Nanobody mutations against an Elemovirus HAD family hydrolase

A tyrosine in a loop was the landmark of this site on the target, a HAD family hydrolase from Elemovirus. The site also took in neighbouring strands and a helix near the end of the chain.

Target sequence: MVENNNITVSFDFDATLSLPSVQEYAKELIEGGYNVIVTTTRHSKYLNQDLIKVTDKLGIKKVIYTNGDKKQHYMEGVDIHLDNDETELREISRSTYTEVINVTDNQWKATAQNLLQ

Starting nanobody (VHH): EVQLVESGGGLVQPGGSLTLSCAASGFTVSLYRMAWYRQAPGKKRELVAYIGILGQIVYMDSVKGRFTISRDNAKNSVYLQMNSLRAEDTAVYYCAKLPRFGRVDPDDEKIYWGQGTLVTVSS

Nothing was measured in a lab: the structures were predictions, and each effect was judged by computation. Residues are numbered sequentially along each chain, not by an antibody scheme.

In the starting model, binder Leu47, Tyr50, Val58 and Val104 gathered around that tyrosine, target Tyr97. The binder's CDR2 loop hydrogen-bonded to target strand residue Glu99, while Phe101 in CDR3 lay against target Ile7, Asp79, Ile80, Leu115 and Leu116. Each mutant was made from, and compared with, the best design so far, called the working design.

Mutant 1. Ile57 to Leu, in CDR2, was predicted to be neutral and was not kept. Both side chains only grazed target Ser93 and Arg94, so moving the branch point probably had little to affect.

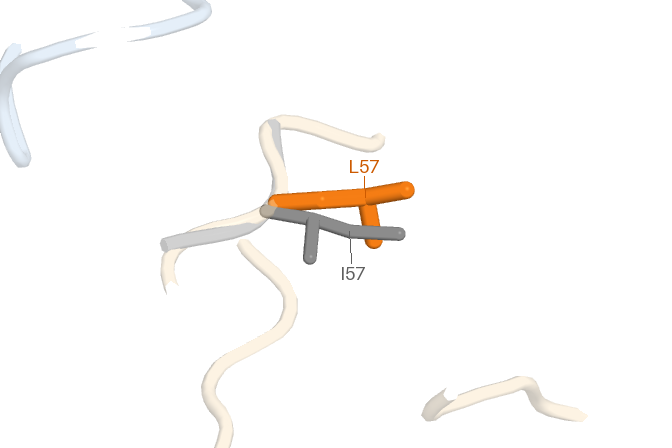
Binder Ile57 to Leu, with the old side chain gray and the new one orange; target residues, blue in close-ups, are too distant to appear here. Dashes in these pictures mark polar contacts in a single prediction; the text follows the consensus of the predictions, so the two can differ.

Mutant 2. Val104 to Tyr, in CDR3, was expected to hurt badly. Valine had rested against target Tyr97, whereas tyrosine found no lasting contact. A salt bridge appeared between binder Arg103 and target Glu76 but did not make up the loss. The larger ring probably could not fit where valine had sat.

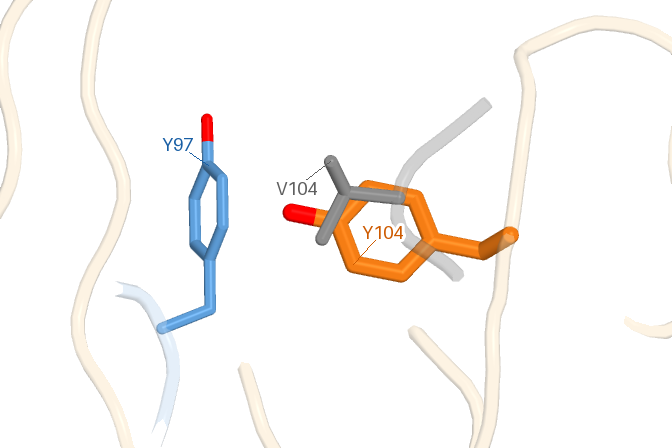
Binder Val104 to Tyr, shown with target Tyr97.

Mutant 3. Ile111 to Val, in CDR3, was predicted to be beneficial and entered the working design. Neither residue touched the target consistently, so the contacts did not explain the gain.

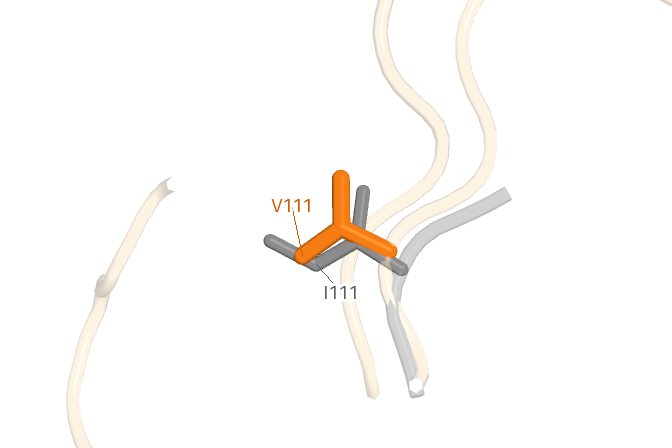
Binder Ile111 to Val, with no target residue near enough to draw.

Mutant 4. For Arg100 to Leu, in CDR3, the predicted effect was strongly deleterious. Arginine had hydrogen-bonded to the backbone of target Leu115, and the mutant could not be placed reliably on the target. Carbonyl oxygens at the end of a helix are often free to accept hydrogen bonds, which may be why a long, positive donor suited this spot better than a hydrocarbon.

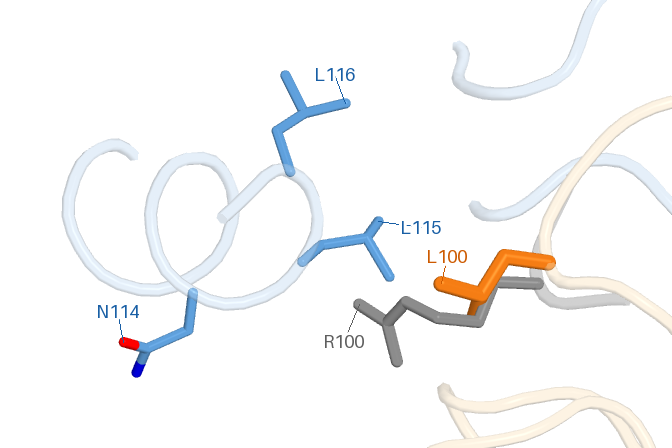
Binder Arg100 to Leu, overlaid on the earlier design's pose beside target Asn114, Leu115 and Leu116.

Mutant 5. Tyr50 to Ala, in CDR2, was predicted to be severely damaging. The binder's ring had lain against target Tyr97, and with only a methyl group left, no dependable arrangement of the complex emerged. This suggested that the contact between the two aromatic residues helped seat the nanobody.

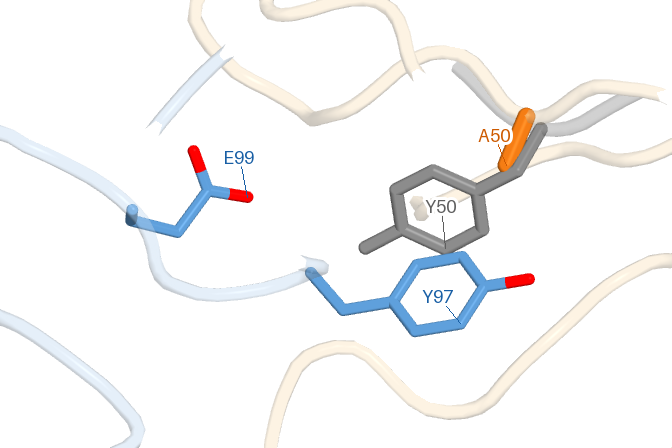
Binder Tyr50 to Ala, shown with target Tyr97 and Glu99.

Mutant 6. Gly102 to Arg, in CDR3, was expected to hurt greatly. The glycine backbone had hydrogen-bonded to target Asp79. Although arginine can pair with aspartate, this mutant had no convincing position on the target. The loop may have needed glycine's small size or its unusual freedom of backbone angles.

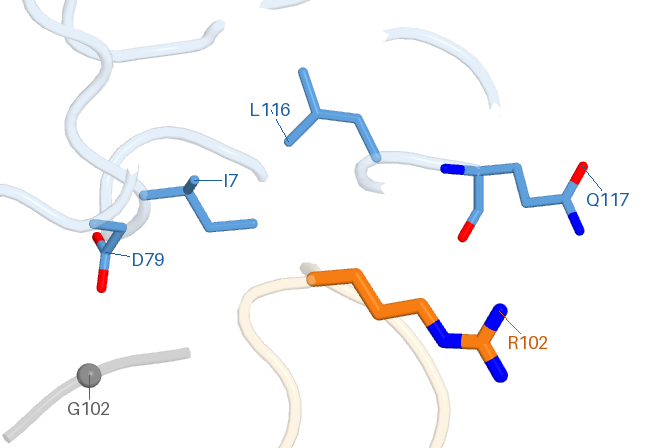
Binder Gly102 to Arg, overlaid on the earlier design's pose with target Ile7, Asp79, Leu116 and Gln117.

Mutant 7. Thr28 to Pro, in CDR1, was predicted to be tolerated without benefit, leaving the working design unchanged. The position made no persistent target contact before or after, which may explain why even a rigid proline mattered little.

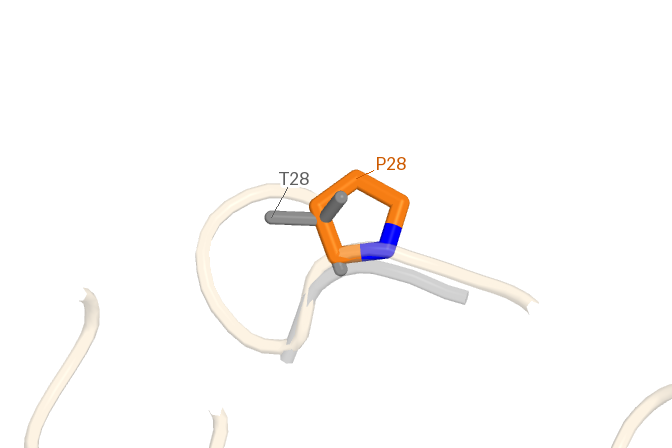
Binder Thr28 to Pro, with no target residue in drawing range.

Mutant 8. Phe101 to Tyr, in CDR3, was predicted to be highly deleterious. The ring still met target Ile7 and Asp79 but lost Ile80, Leu115 and Leu116, while binder Arg100 gained a hydrogen bond to the backbone of target Asn114. A hydroxyl takes up room and is costly to bury without a partner, so it probably displaced the ring from this largely hydrophobic patch.

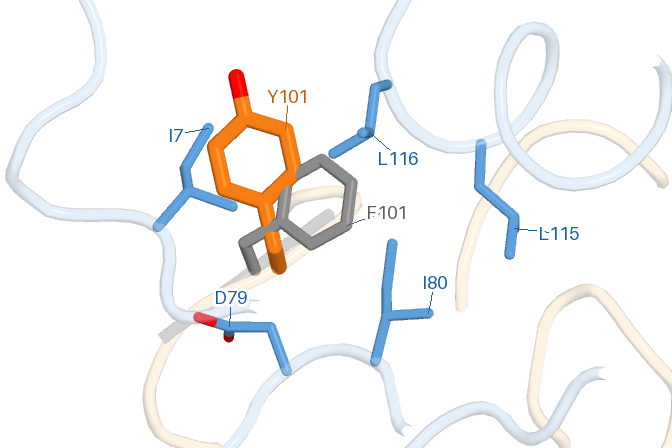
Binder Phe101 to Tyr, among target Ile7, Asp79, Ile80, Leu115 and Leu116.

Mutant 9. Val58 to Leu, in CDR2, was expected to help and was carried forward alongside binder Val111. Valine had reached only Tyr97 on the target. Leucine kept that contact and added Arg94, Ser95 and Thr96. Its extra carbon apparently let it cover the stretch where a target helix runs into the tyrosine's loop.

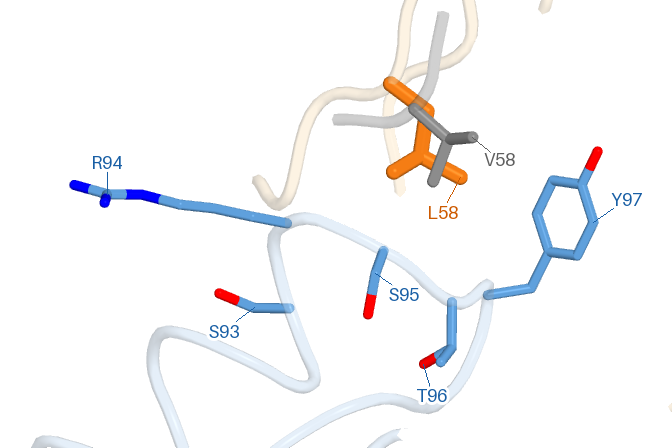
Binder Val58 to Leu, shown with target Ser93 through Tyr97.

Mutant 10. Gln56 to His, in CDR2, was predicted to be advantageous and joined the working design. Glutamine had touched target Ser93 and Glu99 and hydrogen-bonded to the backbone of Tyr97 and Thr98. Histidine still touched Ser93 and Glu99, bonded to the Thr96 backbone instead, and also leaned against Tyr97. A ring able both to pack and to hydrogen-bond seemed to suit this loop, even though binder Leu54 lost a contact with target Ile101.

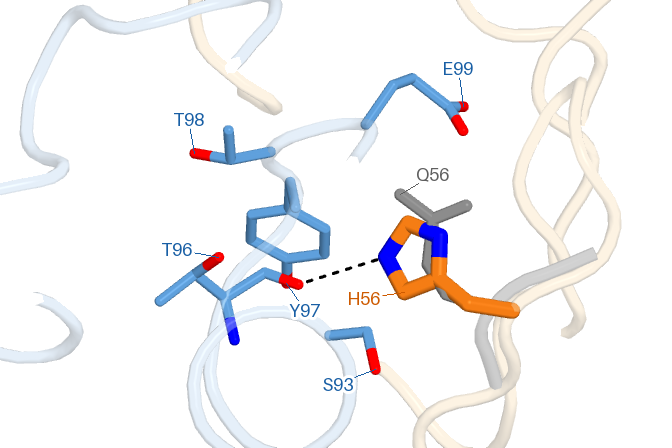
Binder Gln56 to His, shown with target Ser93 and Thr96 through Glu99.

Mutant 11. Ile53 to Arg, in CDR2, was expected to hurt. Arginine preserved the position's main-chain hydrogen bond to target Glu99 and its contact with Leu115, and added bonds to the backbone of Asn114 and Leu115. However, binder His56 came away from target Tyr97, and binder Phe101 from target Leu115. The new hydrogen bonds apparently did not repay the packing lost elsewhere.

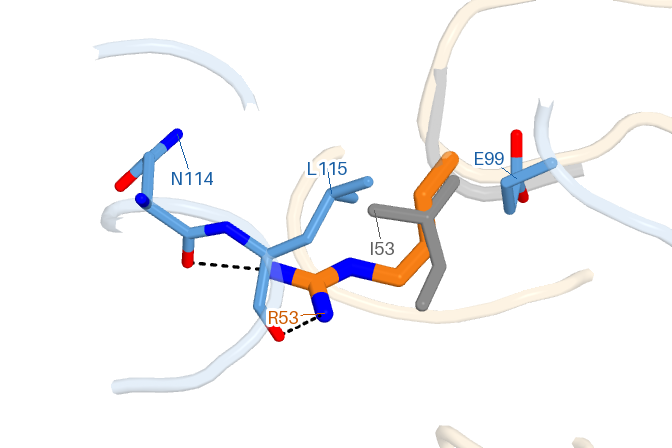
Binder Ile53 to Arg, beside target Glu99, Asn114 and Leu115.

Mutant 12. With Leu54 to Asn, in CDR2, the predicted effect was damaging. The main-chain bond to target Glu99 survived, as did packing against Glu99 and Leu115, but the contact with Thr111 disappeared. A polar amide was probably a poorer match than leucine for this face of the target helix.

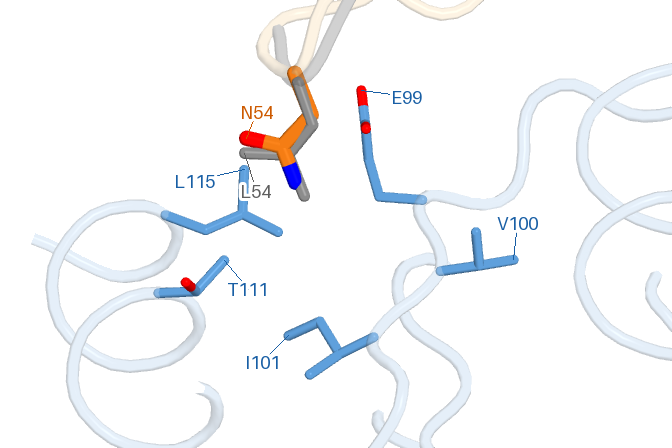
Binder Leu54 to Asn, shown with target Glu99, Val100, Ile101, Thr111 and Leu115.

Mutant 13. His56 to Arg, in CDR2, was predicted to be strongly deleterious. Arginine stayed against target Ser93 and reached Val100, bonding to its backbone, but gave up Thr96, Tyr97 and Glu99. Binder Leu58 also lost target Ser95. The longer side chain seemed to overshoot the loop backbone that both glutamine and histidine had engaged.

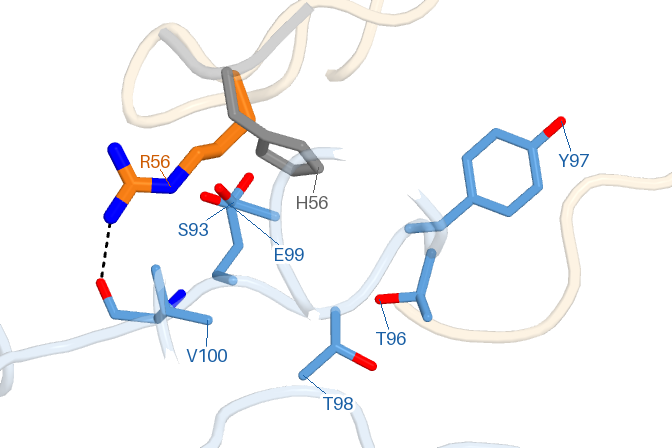
Binder His56 to Arg, shown with target Ser93 and Thr96 through Val100.

Mutant 14. Ile53 to Leu, in CDR2, was predicted to be neutral, so isoleucine stayed. Leucine retained the main-chain bond to target Glu99 and the contact with Leu115, adding some packing against Glu99. Either aliphatic shape appeared to serve, without the disturbance that arginine had brought.

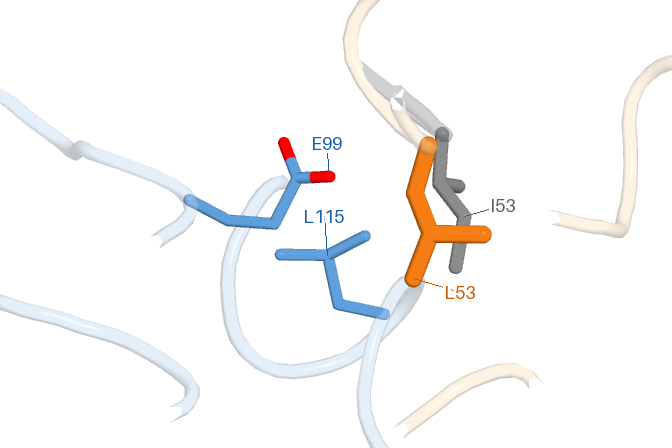
Binder Ile53 to Leu, beside target Glu99 and Leu115.

Mutant 15. Gly52 to Asn, in CDR2, was expected to hurt severely. Glycine had only brushed target Glu99, yet the mutant gave no trustworthy model of the complex. So faint a contact did not explain the result, though an added side chain may have crowded or bent the adjoining binder backbone that bonded to Glu99.

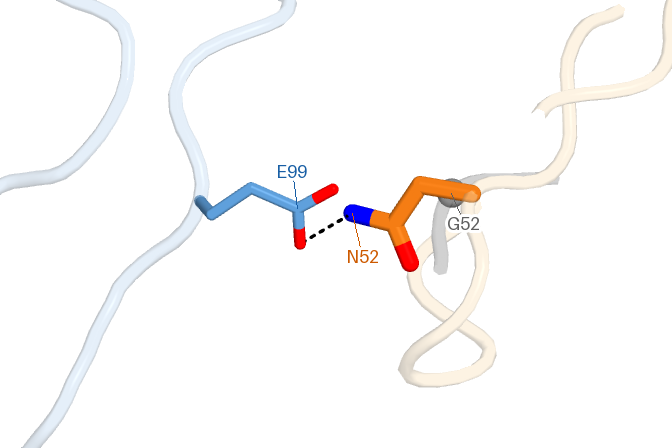
Binder Gly52 to Asn, shown with target Glu99.

Mutant 16. Ile57 to Val, in CDR2, was expected neither to help nor to hurt and was set aside. Valine skimmed target Ser93 just as isoleucine had. Like the earlier leucine, it suggested that this side chain contributed little to the interface.

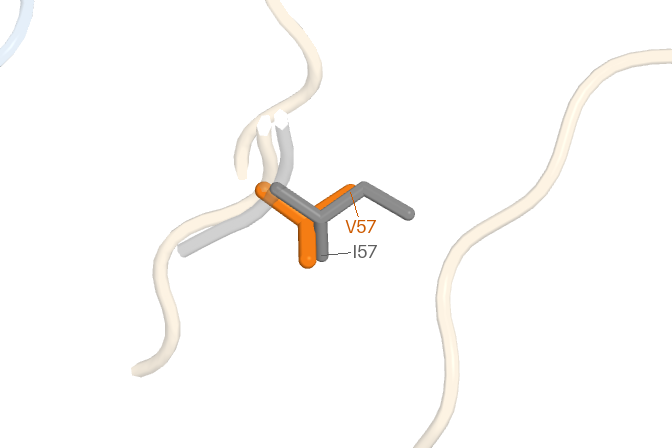
Binder Ile57 to Val, with no target residue close enough to show.

Mutant 17. Leu54 to Tyr, in CDR2, was predicted to be very damaging. Tyrosine still lay against target Thr111 and Leu115 and now hydrogen-bonded to their backbone, but it lost both the packing and the main-chain bond with Glu99. Accommodating the long ring at the helix probably pushed this part of CDR2 off the strand.

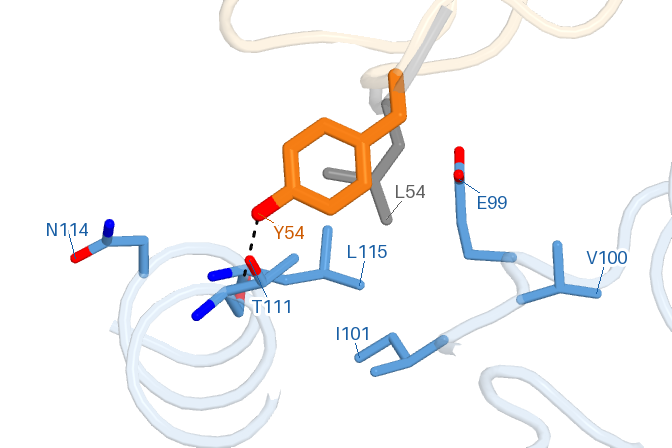
Binder Leu54 to Tyr, shown with target Glu99 through Ile101, Thr111, Asn114 and Leu115.

Mutant 18. Phe101 to Arg, in CDR3, was expected to hurt a great deal. Arginine kept contact with target Ile7 and Leu116 but no longer packed against Asp79, Ile80 or Leu115. It bonded to the backbone of target Leu115 and Gln117, and binder Arg100 gained a bond to that of target Asn114. As with tyrosine here, added polar contacts seemed a poor substitute for a well-seated nonpolar ring.

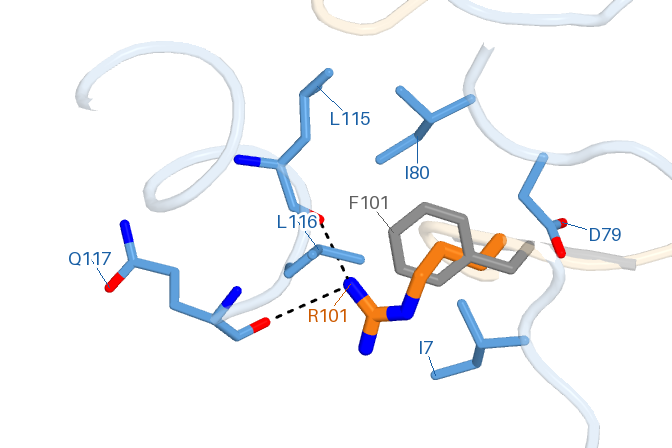
Binder Phe101 to Arg, among target Ile7, Asp79, Ile80 and Leu115 through Gln117.

Mutant 19. For Tyr50 to Gly, in CDR2, the predicted effect was severely deleterious. The position lost its contact with target Tyr97, and binder His56 lost both its packing on Tyr97 and its bond to the Thr96 backbone. New contacts formed from binder Leu54, His56 and Leu98 to target Ile101, Val100 and Tyr97, respectively, without compensating. Together with the alanine mutant, this suggested that the large ring supported the arrangement around the target tyrosine.

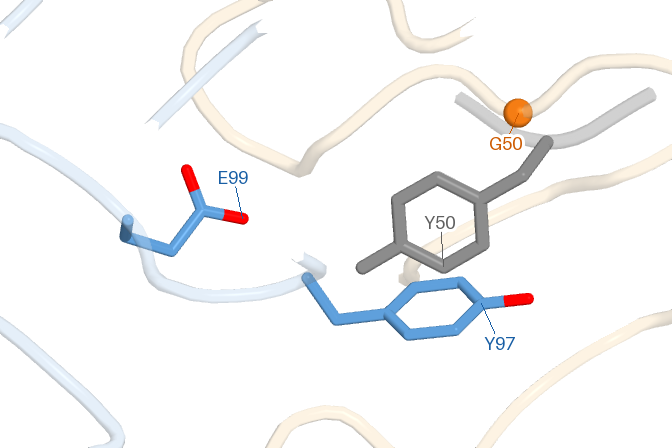
Binder Tyr50 to Gly, shown with target Tyr97 and Glu99.

The best design overall was mutant 10, which combined Ile111 to Val, Val58 to Leu and Gln56 to His. Together these mutations were predicted to be highly advantageous relative to the start, and the interface was modelled with confidence.

Final nanobody: EVQLVESGGGLVQPGGSLTLSCAASGFTVSLYRMAWYRQAPGKKRELVAYIGILGHILYMDSVKGRFTISRDNAKNSVYLQMNSLRAEDTAVYYCAKLPRFGRVDPDDEKVYWGQGTLVTVSS

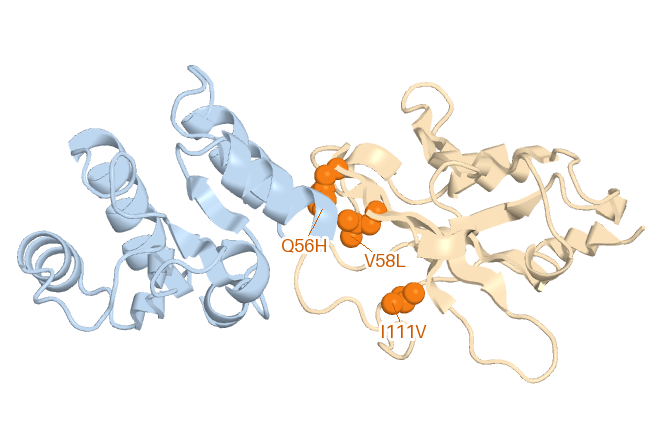
The whole final complex, with the target pale blue, the binder pale orange and side chains that differ from the start as orange spheres.

The predictions favored a binder that surrounded target Tyr97, with an aromatic residue at binder position 50, a compact valine at 104, leucine's reach at 58 and a histidine at 56 that both packed and hydrogen-bonded. Framework Leu47 also touched the tyrosine but was never varied. At the hydrophobic patch around target Ile80 and Leu115, they favored phenylalanine at binder position 101, flanked by Arg100 bonding to the helix end and Gly102 bonding to target Asp79. Along the strand, they favored medium aliphatic side chains at binder positions 53 and 54, which touched target Leu115 while their backbone held Glu99. Valine was preferred at binder position 111, for reasons the contacts did not reveal.

The predictions argued against stripping the ring from binder Tyr50, putting larger residues in place of Gly52, Gly102 or Val104, making Arg100 nonpolar, placing arginine at 56, or introducing polar or charged groups at 53, 54 and 101. New hydrogen bonds were not expected to help when they came at the cost of established packing.